Engineer: The target is a bacterial TetR family transcriptional regulator: MRTSNKTKILDAAVRVINRDGVRAVTFESVSSESGLTRGGLLYHFPSREALLRGIDEHLVQAWEASMQQLLDVPAGQASAVERHAAYMRVSAHSATRAELIFMLESVQPDSDVAPWSEAMARWAPPPPRSGEADPAVWDNFIARLAADGLWVYEGMYNGRIDEDVRAGIAQRLMAMLRAQAE

The starting minibinder is: SDPEDAAIGHSSFFGALEIKKNGGSKAQIRRVIRFLEFLKKRTKDEELRRLIKKVIEYLKKMLEK

Modelled complex:
């Protein structure tokens, strides 16, 4: 199966971002990186703003796909614990530079927060509501906070964690997960 | 309120996203700002540091409202 030109453009742009940062993303740099013409880029992405939105959606979709691949059934048919466990396992690898950049961009006043926040709501343990009596809801959310920390640790803290240690942390976080009432 | 929430506060990187989507209490917003200020000091990537600064500014404006 051949990758579409739209996907080739977005993959190339992500490589530019991971290597040179988001300000290096131009039609020229992405054309050079993808091997496609500027006309081909403009056909799919008529402005730099459209390209950046496409990159953001692409990153979110790839992140969600990595969790979906861990399930035997579609996310909507999986139990909450299965989705939460997938979230913990994906958090075992470090966020890329592009992922961190675009998550921070999504918070800006004139940006659309929905792609990242909606994807997280499908997979991550939600915060307990005031008065929550079920200890599992509390413990699952605490595990989610730790998983979030693990995911950003190397890129944001300038730290280092070996692959086997990250895997062990993810296993410990999955072991914290408990079936919620109902 | 929960002591474990205080200990996990440094993983609140996603907390800014949640606050933008759903709003947040002033206490929650202040905690996320404190975490991001700490993170800004640790982050060596100049682009990430610039973006963290912009998120902090946005959240501080929310506290003023």
């Amino acid at each position: 199966m051949r990758t579409s030109n739209k996907t080739k453009i977005l993959d190339a742009a992500v490589r530019v971002i991971n290597r040179d940062g988001v300000r290096a993303v131009t039609f020229e740099s992405v054309s050079s990186e993808s091997g496609l013409t500027r006309g081909g880029l403009l056909y799919h992405f008529p402005s730099r703003e459209a390209l950046l939105r496409g990159i953001d959606e692409h990153l979110v979709q790839a992140w969600e796909a990595s969790m979906q691949q861990l399930l035997d059934v579609p996310a909507g048919q999986a139990s909450a614990v299965e989705r939460h466990a997938a979230y913990m396992r994906v958090s075992a690898h470090s966020a890329t530079r592009a992922e961190l950049i675009f998550m921070l961009e999504s918070v800006q006043p004139d940006s659309d927060v929905a792609p990242w926040s909606e994807a997280m709501a499908r997979w991550a343990p939600p915060p307990p509501r005031s008065g929550e009596a079920d200890p599992a809801v509390w413990d699952n959310f605490i595990a989610r906070l730790a998983a979030d920390g693990l995911w950003v640790y190397e890129g944001m803290y300038n730290g280092r964690i070996d692959e086997d240690v990250r895997a062990g942390i993810a296993q410990r976080l999955m072991a914290m997960l408990r079936a919620q009432a109902e | 309120s929960d002591p474990e929430d205080a200990a996990i506060g440094h993983s609140s990187f996603f907390g800014a996203l949640e606050i933008k989507k759903n709003g947040g209490s002033k206490a929650q917003i202040r905690r996320v700002i404190r975490f991001l200020e700490f993170l800004k000091k640790r982050t060596k990537d100049e682009e990430l540091r610039r973006l963290i600064k912009k998120v902090i500014e946005y959240l501080k404006k929310m506290l003023e409202k």

Analyst: Every structure and binding outcome here is a prediction from a model, not a measurement.

Engineer: The first design changes binder Lys20 to Arg and Glu47 to Val. Lys20 hydrogen-bonds to the target backbone at Ser106, Val107, Gln108 and Ser111. Glu47 does so at Val22 and Arg23, and forms a salt bridge with Arg23. Is this predicted to bind better or worse than our starting baseline?

Analyst: Worse, by prediction. Arg20 trades the bond to target Ser106 for one to Pro109, while Val47 only rests against Ile101. Losing the glutamate's polar contacts is a plausible cost, though either replacement could contribute.

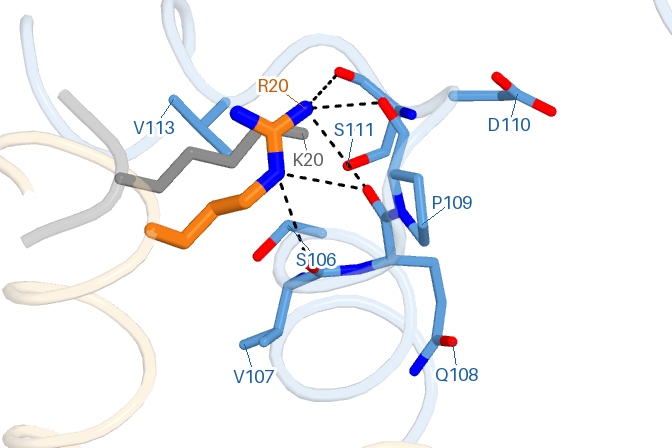
Binder Lys20 to Arg, with the old side chain gray, the new one orange, and target residues including Ser106, Val107 and Pro109 blue. The close-ups each come from a single predicted structure, whose polar contacts are dashed; the discussion ignores those that don't recur across predictions.

Engineer: Binder Phe14, in helix 1, contacts target Met103, Met120, Asp148 and Trp151. How does Phe14 to Leu alter the interaction?

Analyst: The predicted interaction is diminished. Leu14 keeps only Asp148, probably because it is too small to reach the methionines and tryptophan as the ring does.

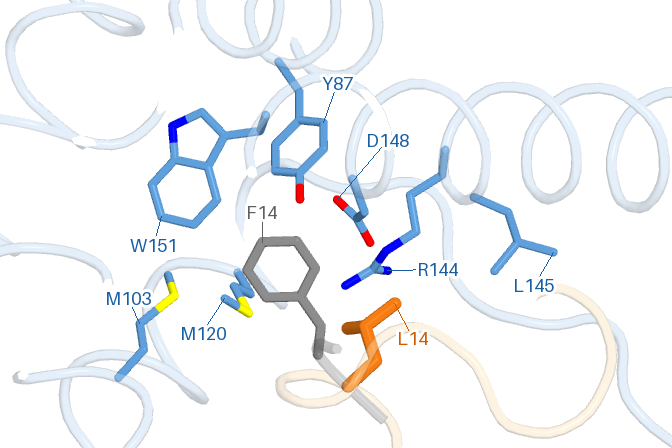
Binder Phe14 to Leu beside target Met103, Met120, Asp148 and Trp151.

Engineer: Binder Ile8 has no stable target contact, and Leu48, in helix 3, sits against target Leu100 and Ile101. How should Ile8 to Ala with Leu48 to Phe rank?

Analyst: Far below the baseline in predicted binding. No reliable bound arrangement emerges, so there are no new contacts to read. The ring may crowd position 48, but its effect isn't isolated.

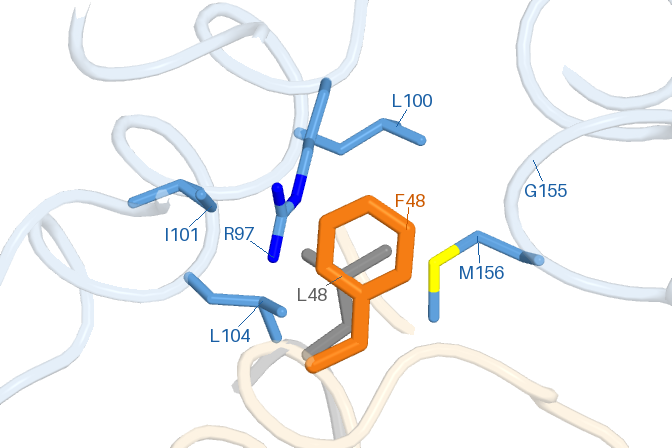
Binder Leu48 to Phe near target Leu100, Ile101 and Leu104.

Engineer: Does pairing binder Glu4 to Asp with Phe14 to Leu compromise predicted binding? Glu4 is a loop residue without a steady partner, while Phe14 lies against the target's methionines and Trp151.

Analyst: Yes, predicted binding suffers greatly, and the binder's placement becomes uncertain. The contacts don't explain why this fares worse than Leu14 alone.

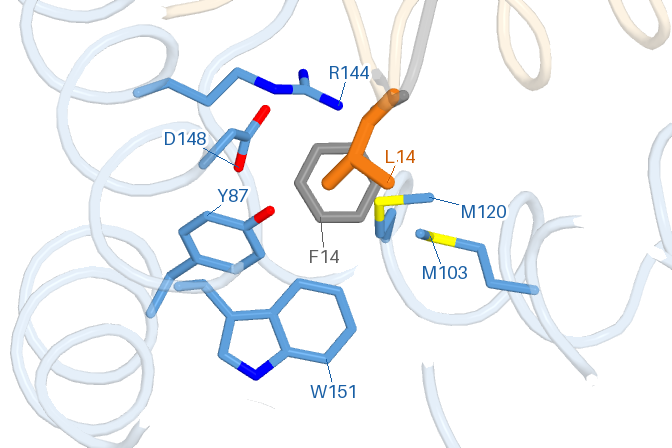
Binder Phe14 to Leu among target Tyr87, Met103, Met120 and Trp151.

Engineer: Binder Leu17 touches target Val107 and Val113, and binder Ile52 touches Leu104 and Met156. Is the design combining Leu17 to Ser with Ile52 to Leu expected to bind better or worse?

Analyst: Far worse in the model, with no dependable complex. Serine removes hydrophobic surface and leucine shifts a branch point, so either could disturb the fit.

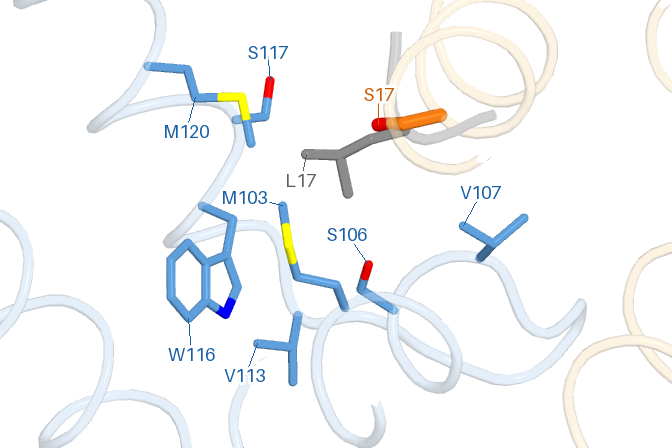
Binder Leu17 to Ser near target Val107 and Val113.

Engineer: How do binder Phe38 to Arg and Glu47 to Met alter the interaction? Phe38 has no lasting target contact, while Glu47 bonds to target Val22 and Arg23.

Analyst: The computed interaction is greatly diminished, and the docking is unresolved. Methionine cannot reproduce a carboxylate's bonds, though the new charge at 38 may also matter.

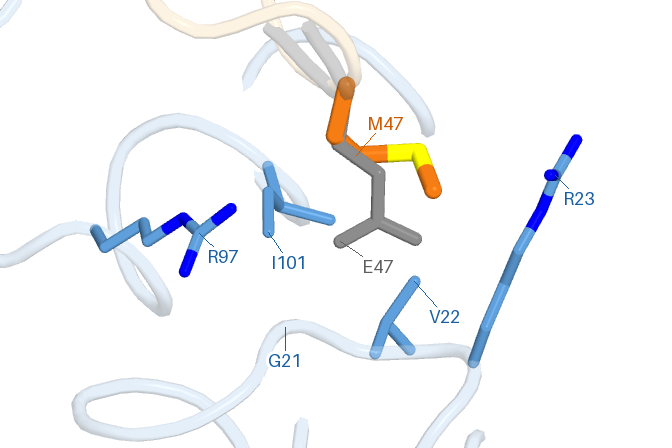
Binder Glu47 to Met beside target Gly21, Val22 and Arg23.

Engineer: Where does binder Leu48 to Ser with Leu51 to Phe rank? Leu48 meets target Leu100 and Ile101, and Leu51 meets target Ile101, Leu104 and Glu105.

Analyst: Far below the baseline, with no trustworthy binding geometry predicted. A small polar residue beside a bulky ring probably matches this largely hydrophobic stretch of target helix poorly.

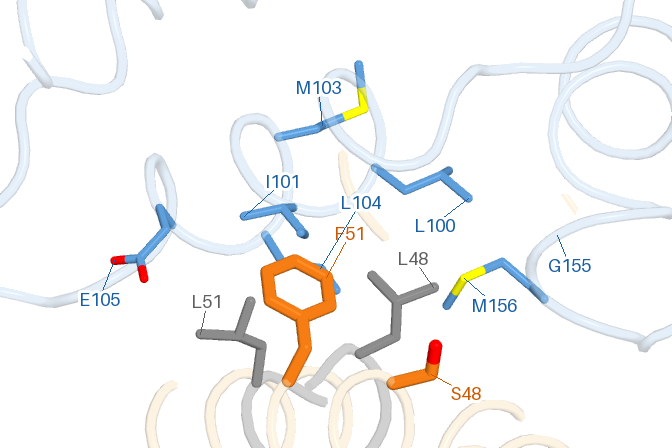
Binder Leu48 to Ser and Leu51 to Phe, overlaid on the baseline pose, near target Leu100, Ile101 and Leu104.

Engineer: Take binder Ser11 to Asn, Arg42 to Val, Thr43 to Tyr and Leu48 to Trp. On the target, the serine grazes Leu145 and Asp148, the arginine and threonine bond to the backbone of Tyr157 and Met156 respectively, and the leucine contacts Leu100 and Ile101. Is modelled binding compromised?

Analyst: Yes, severely, according to the prediction, which cannot place the binder reliably. Lost backbone bonds and crowding by tryptophan are both possible causes.

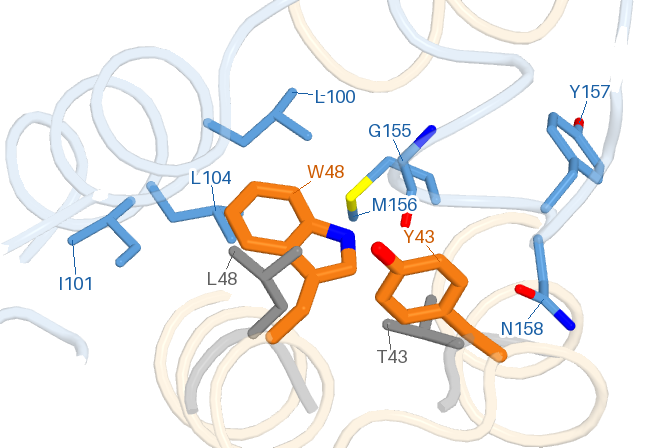
Binder Leu48 to Trp and Thr43 to Tyr, overlaid on the baseline pose, near target Leu100, Ile101 and Met156.

Engineer: Binder Tyr58 lies against target Val107 and Pro109. Would the Tyr58 to Met design be predicted to bind better or worse?

Analyst: It is expected to bind worse. Met58 touches the same residues, so the contacts alone don't explain it. A flat ring may cover the proline better than a flexible chain does.

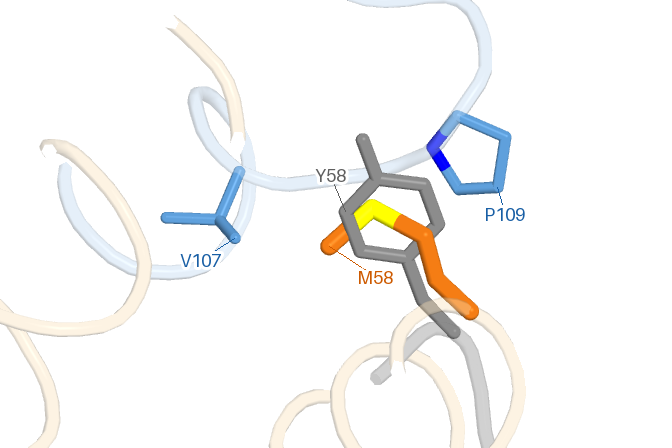
Binder Tyr58 to Met beside target Val107 and Pro109.

Engineer: What do binder Ser11 to Ile, Phe13 to Ala, Phe14 to Leu and Arg50 to Lys do to the interaction? Ser11 skims target Leu145 and Asp148, and Phe13 contacts target Met103, Leu104, Val152 and Met156. Phe14 occupies the patch around target Trp151, and Arg50 sits near the like-charged target Arg23.

Analyst: They sharply diminish it in the model, leaving no convincing complex. Shrinking both rings may remove too much packing, but only Leu14 has shown a cost by itself.

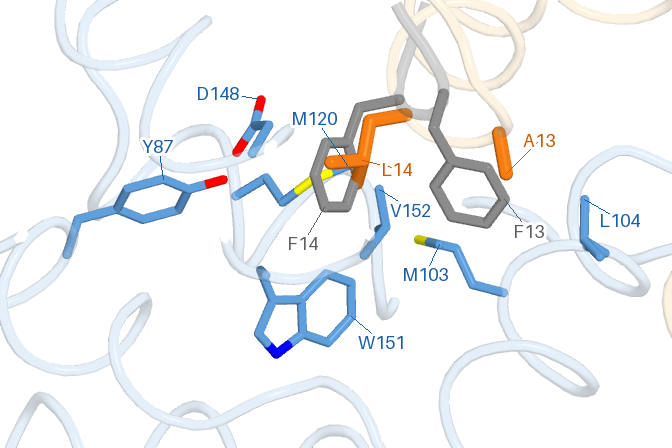
Binder Phe13 to Ala and Phe14 to Leu near target Met103, Leu104 and Trp151.

Engineer: How does binder Ile52 to Ala rank on its own? The isoleucine contacts target Leu104 and Met156.

Analyst: Far below the baseline in computed binding, with the bound position in doubt. Alanine probably leaves a hydrophobic gap that undermines the interface or the binder's own packing.

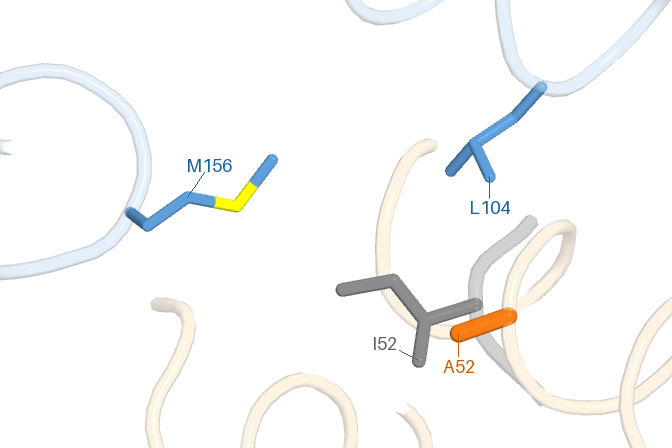
Binder Ile52 to Ala beside target Leu104 and Met156.

Engineer: Binder His10 has no steady target partner, while Leu51 touches target Ile101, Leu104 and Glu105. Does His10 to Ser with Leu51 to Val compromise computed binding?

Analyst: No, it's a predicted improvement, and both replacements enter the baseline. Ser10 brushes target Leu145, and Val51 keeps Leu104 and Glu105. Binder Lys54 gains a salt bridge to target Glu105, binder Leu48 reaches Met156, and binder Val55 picks up Leu104 as Ile52 loses it. The smaller valine may let helix 3 settle differently, although Ser10 could share the credit.

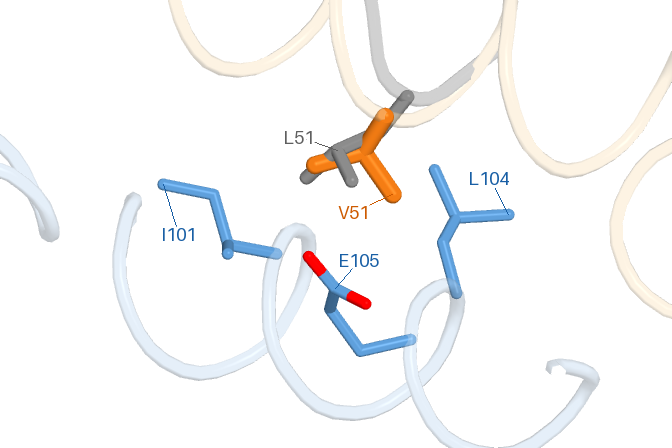
Binder Leu51 to Val beside target Ile101, Leu104 and Glu105.

Engineer: Binder Leu39, in helix 2, rests on target Met156 and Tyr157. Is the Leu39 to Asn design expected to bind better or worse than this new baseline?

Analyst: Better, the model predicts, so it is carried forward. Asn39 keeps both neighbours. Binder Arg42 now lies against target Tyr157, and binder Thr43 moves its backbone bond from target Met156 to Gly155. Binder Ala16 and Lys54 lose touch with target Val107 and Gln108 respectively. An amide may suit the exposed backbone at this target helix end.

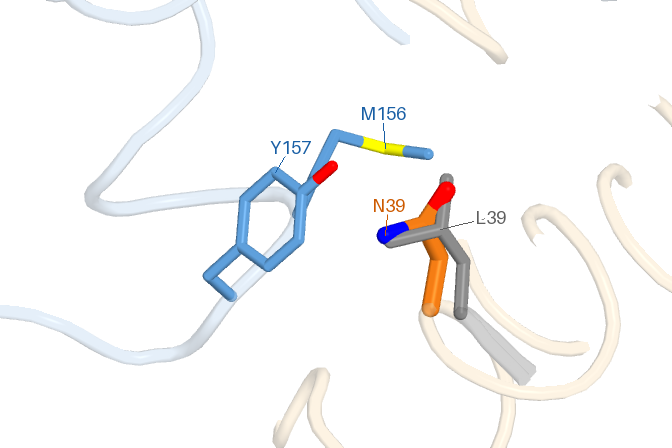
Binder Leu39 to Asn beside target Met156 and Tyr157.

Engineer: Consider binder Leu17 to Phe, Lys21 to Tyr, Leu48 to Ile and Tyr58 to Gln. Leu17 now touches target Met103, Val107 and Val113, while Lys21 touches target Ser117 and pairs with Glu118. Leu48 meets target Leu100, Ile101 and Met156, and Tyr58 covers target Val107 and Pro109. How does the interaction change?

Analyst: It is predicted to be greatly diminished, with no clear binding mode. Losing a salt bridge while reshaping several packing sites could explain that, but no single replacement can be blamed.

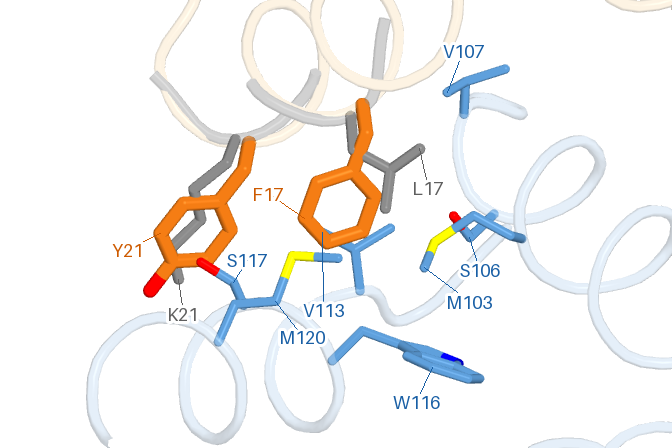
Binder Leu17 to Phe and Lys21 to Tyr near target Met103, Val113 and Ser117.

Engineer: How should binder Phe13 to Ala, Leu17 to Ile, Phe35 to Gln and Lys44 to Leu rank together? Phe13 spans target Leu100, Met103, Leu104, Trp151, Val152 and Met156, and Leu17 meets target Met103, Val107 and Val113. Phe35 has no stable partner, and Lys44 touches target Asn158.

Analyst: Above the baseline in predicted binding, so all are kept. Ala13 retains only target Leu104, while Ile17 leaves Val107 and adds Ser117 and Met120. Binder Ala16 regains target Val107, Leu44 still touches Asn158, and Gln35 stays unengaged. Repacking along helix 1 may offset the lost ring. Phe13 is dispensable in this combination, which doesn't show that alanine itself helps.

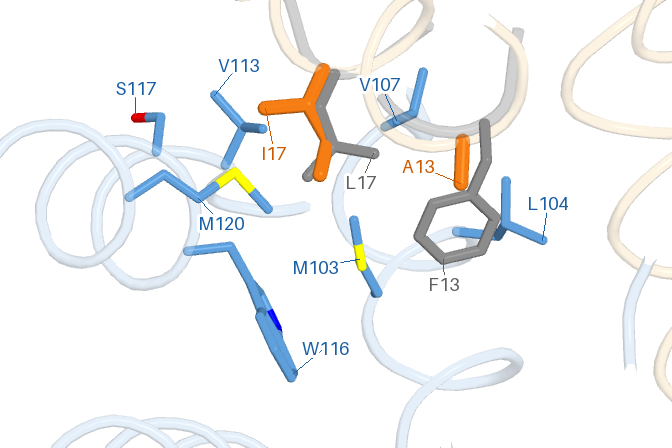
Binder Leu17 to Ile and Phe13 to Ala near target Met103, Leu104, Val113 and Met120.

Engineer: Binder Ile52 now contacts just target Met156. Does Ile52 to Thr compromise predicted binding?

Analyst: Yes, modelled binding is weaker. Thr52 only grazes target Leu104 and Met156. It branches like isoleucine but is smaller and polar, which suggests, as alanine does, that hydrophobic bulk matters here.

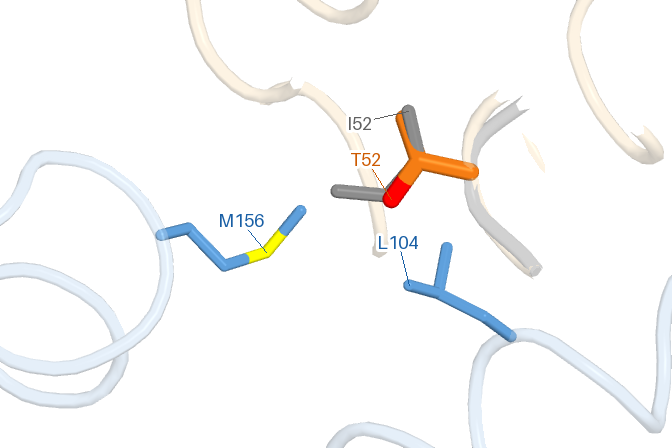
Binder Ile52 to Thr beside target Leu104 and Met156.

Engineer: Is a design with binder Lys20 to Arg, Glu47 to Asp, Ile52 to Asp and Tyr58 to Asn predicted to bind better or worse? On the target, the lysine bonds to the backbone around Gln108, the glutamate bonds to Val22 and Arg23, the isoleucine touches Met156, and the tyrosine covers Val107 and Pro109.

Analyst: Far worse by prediction, and no credible complex forms. A charge at hydrophobic position 52 is a likely liability, though shorter side chains at 47 and 58, or the arginine, could contribute.

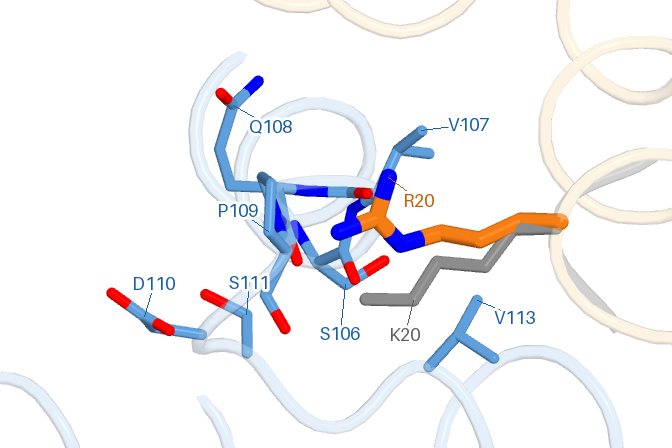
Binder Lys20 to Arg, overlaid on the baseline pose, near target Ser106, Val107, Gln108 and Ser111.

Engineer: Binder Ala16 touches target Val107, and binder Lys21 touches Ser117. How do Ala16 to Lys and Lys21 to Arg alter the interaction?

Analyst: The predicted interaction is much diminished, and the binder has no settled position. A long, charged lysine may not fit where alanine meets the valine, but Arg21 cannot be excluded.

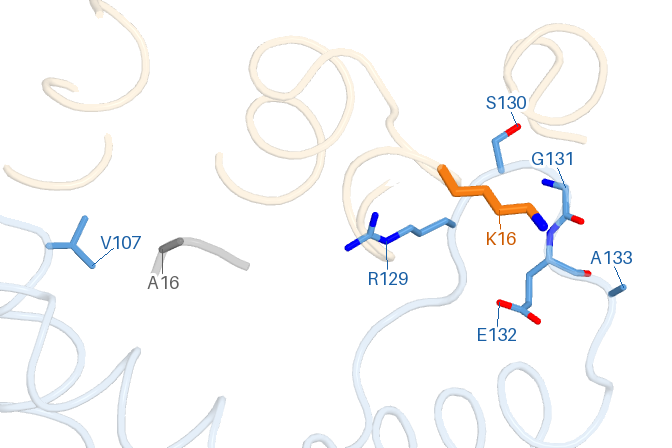
Binder Ala16 to Lys, overlaid on the baseline pose, with target Val107 and Arg129 through Ala133.

Engineer: Which design is best overall?

Analyst: The one carrying His10 to Ser, Phe13 to Ala, Leu17 to Ile, Phe35 to Gln, Leu39 to Asn, Lys44 to Leu and Leu51 to Val. It is predicted to bind far better than the start, with a confidently modelled interface. Its sequence is: SDPEDAAIGSSSAFGAIEIKKNGGSKAQIRRVIRQLEFNKKRTLDEELRRVIKKVIEYLKKMLEK

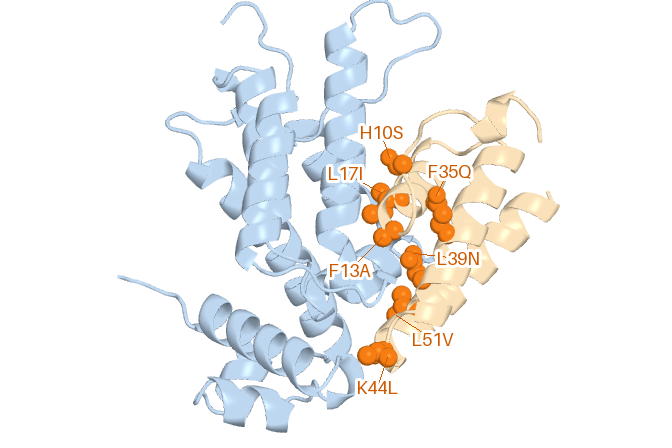
The final complex, with the target pale blue, the binder pale orange, and side chains that differ from the start as orange spheres.

Engineer: What does this target want from a binder?

Analyst: The predictions favor closely fitted hydrophobic packing bordered by bonds to the target backbone. On binder helix 1, that means an aromatic Phe14 against target Met103, Met120 and Trp151. The best design also has a small residue at 16, a branched hydrophobic one at 17, and Lys20 bonding to the target backbone around Gln108.

Around helix 2, they favor asparagine over leucine at 39. In the final model, binder Asn39, Arg42 and Thr43 bond to the backbone of target Met156, Tyr157 and Gly155 respectively.

On helix 3, they favor isoleucine's bulk at 52 against target Met156, and tyrosine at 58 over target Val107 and Pro109. Binder Leu48, Val51 and Val55 line the target helix from Leu100 to Val107. Around them, binder Glu47 bonds to the backbone of target Val22 and Arg23, while binder Asp45 and Lys54 form salt bridges with target Arg97 and Glu105.

The clearest things to avoid, each predicted to weaken binding on its own, are leucine at 14, methionine at 58, and alanine or threonine at 52. Replacing binder Ala16, Lys20, Lys21, Glu47 or Leu48 also looks risky, though that evidence comes only from combined replacements.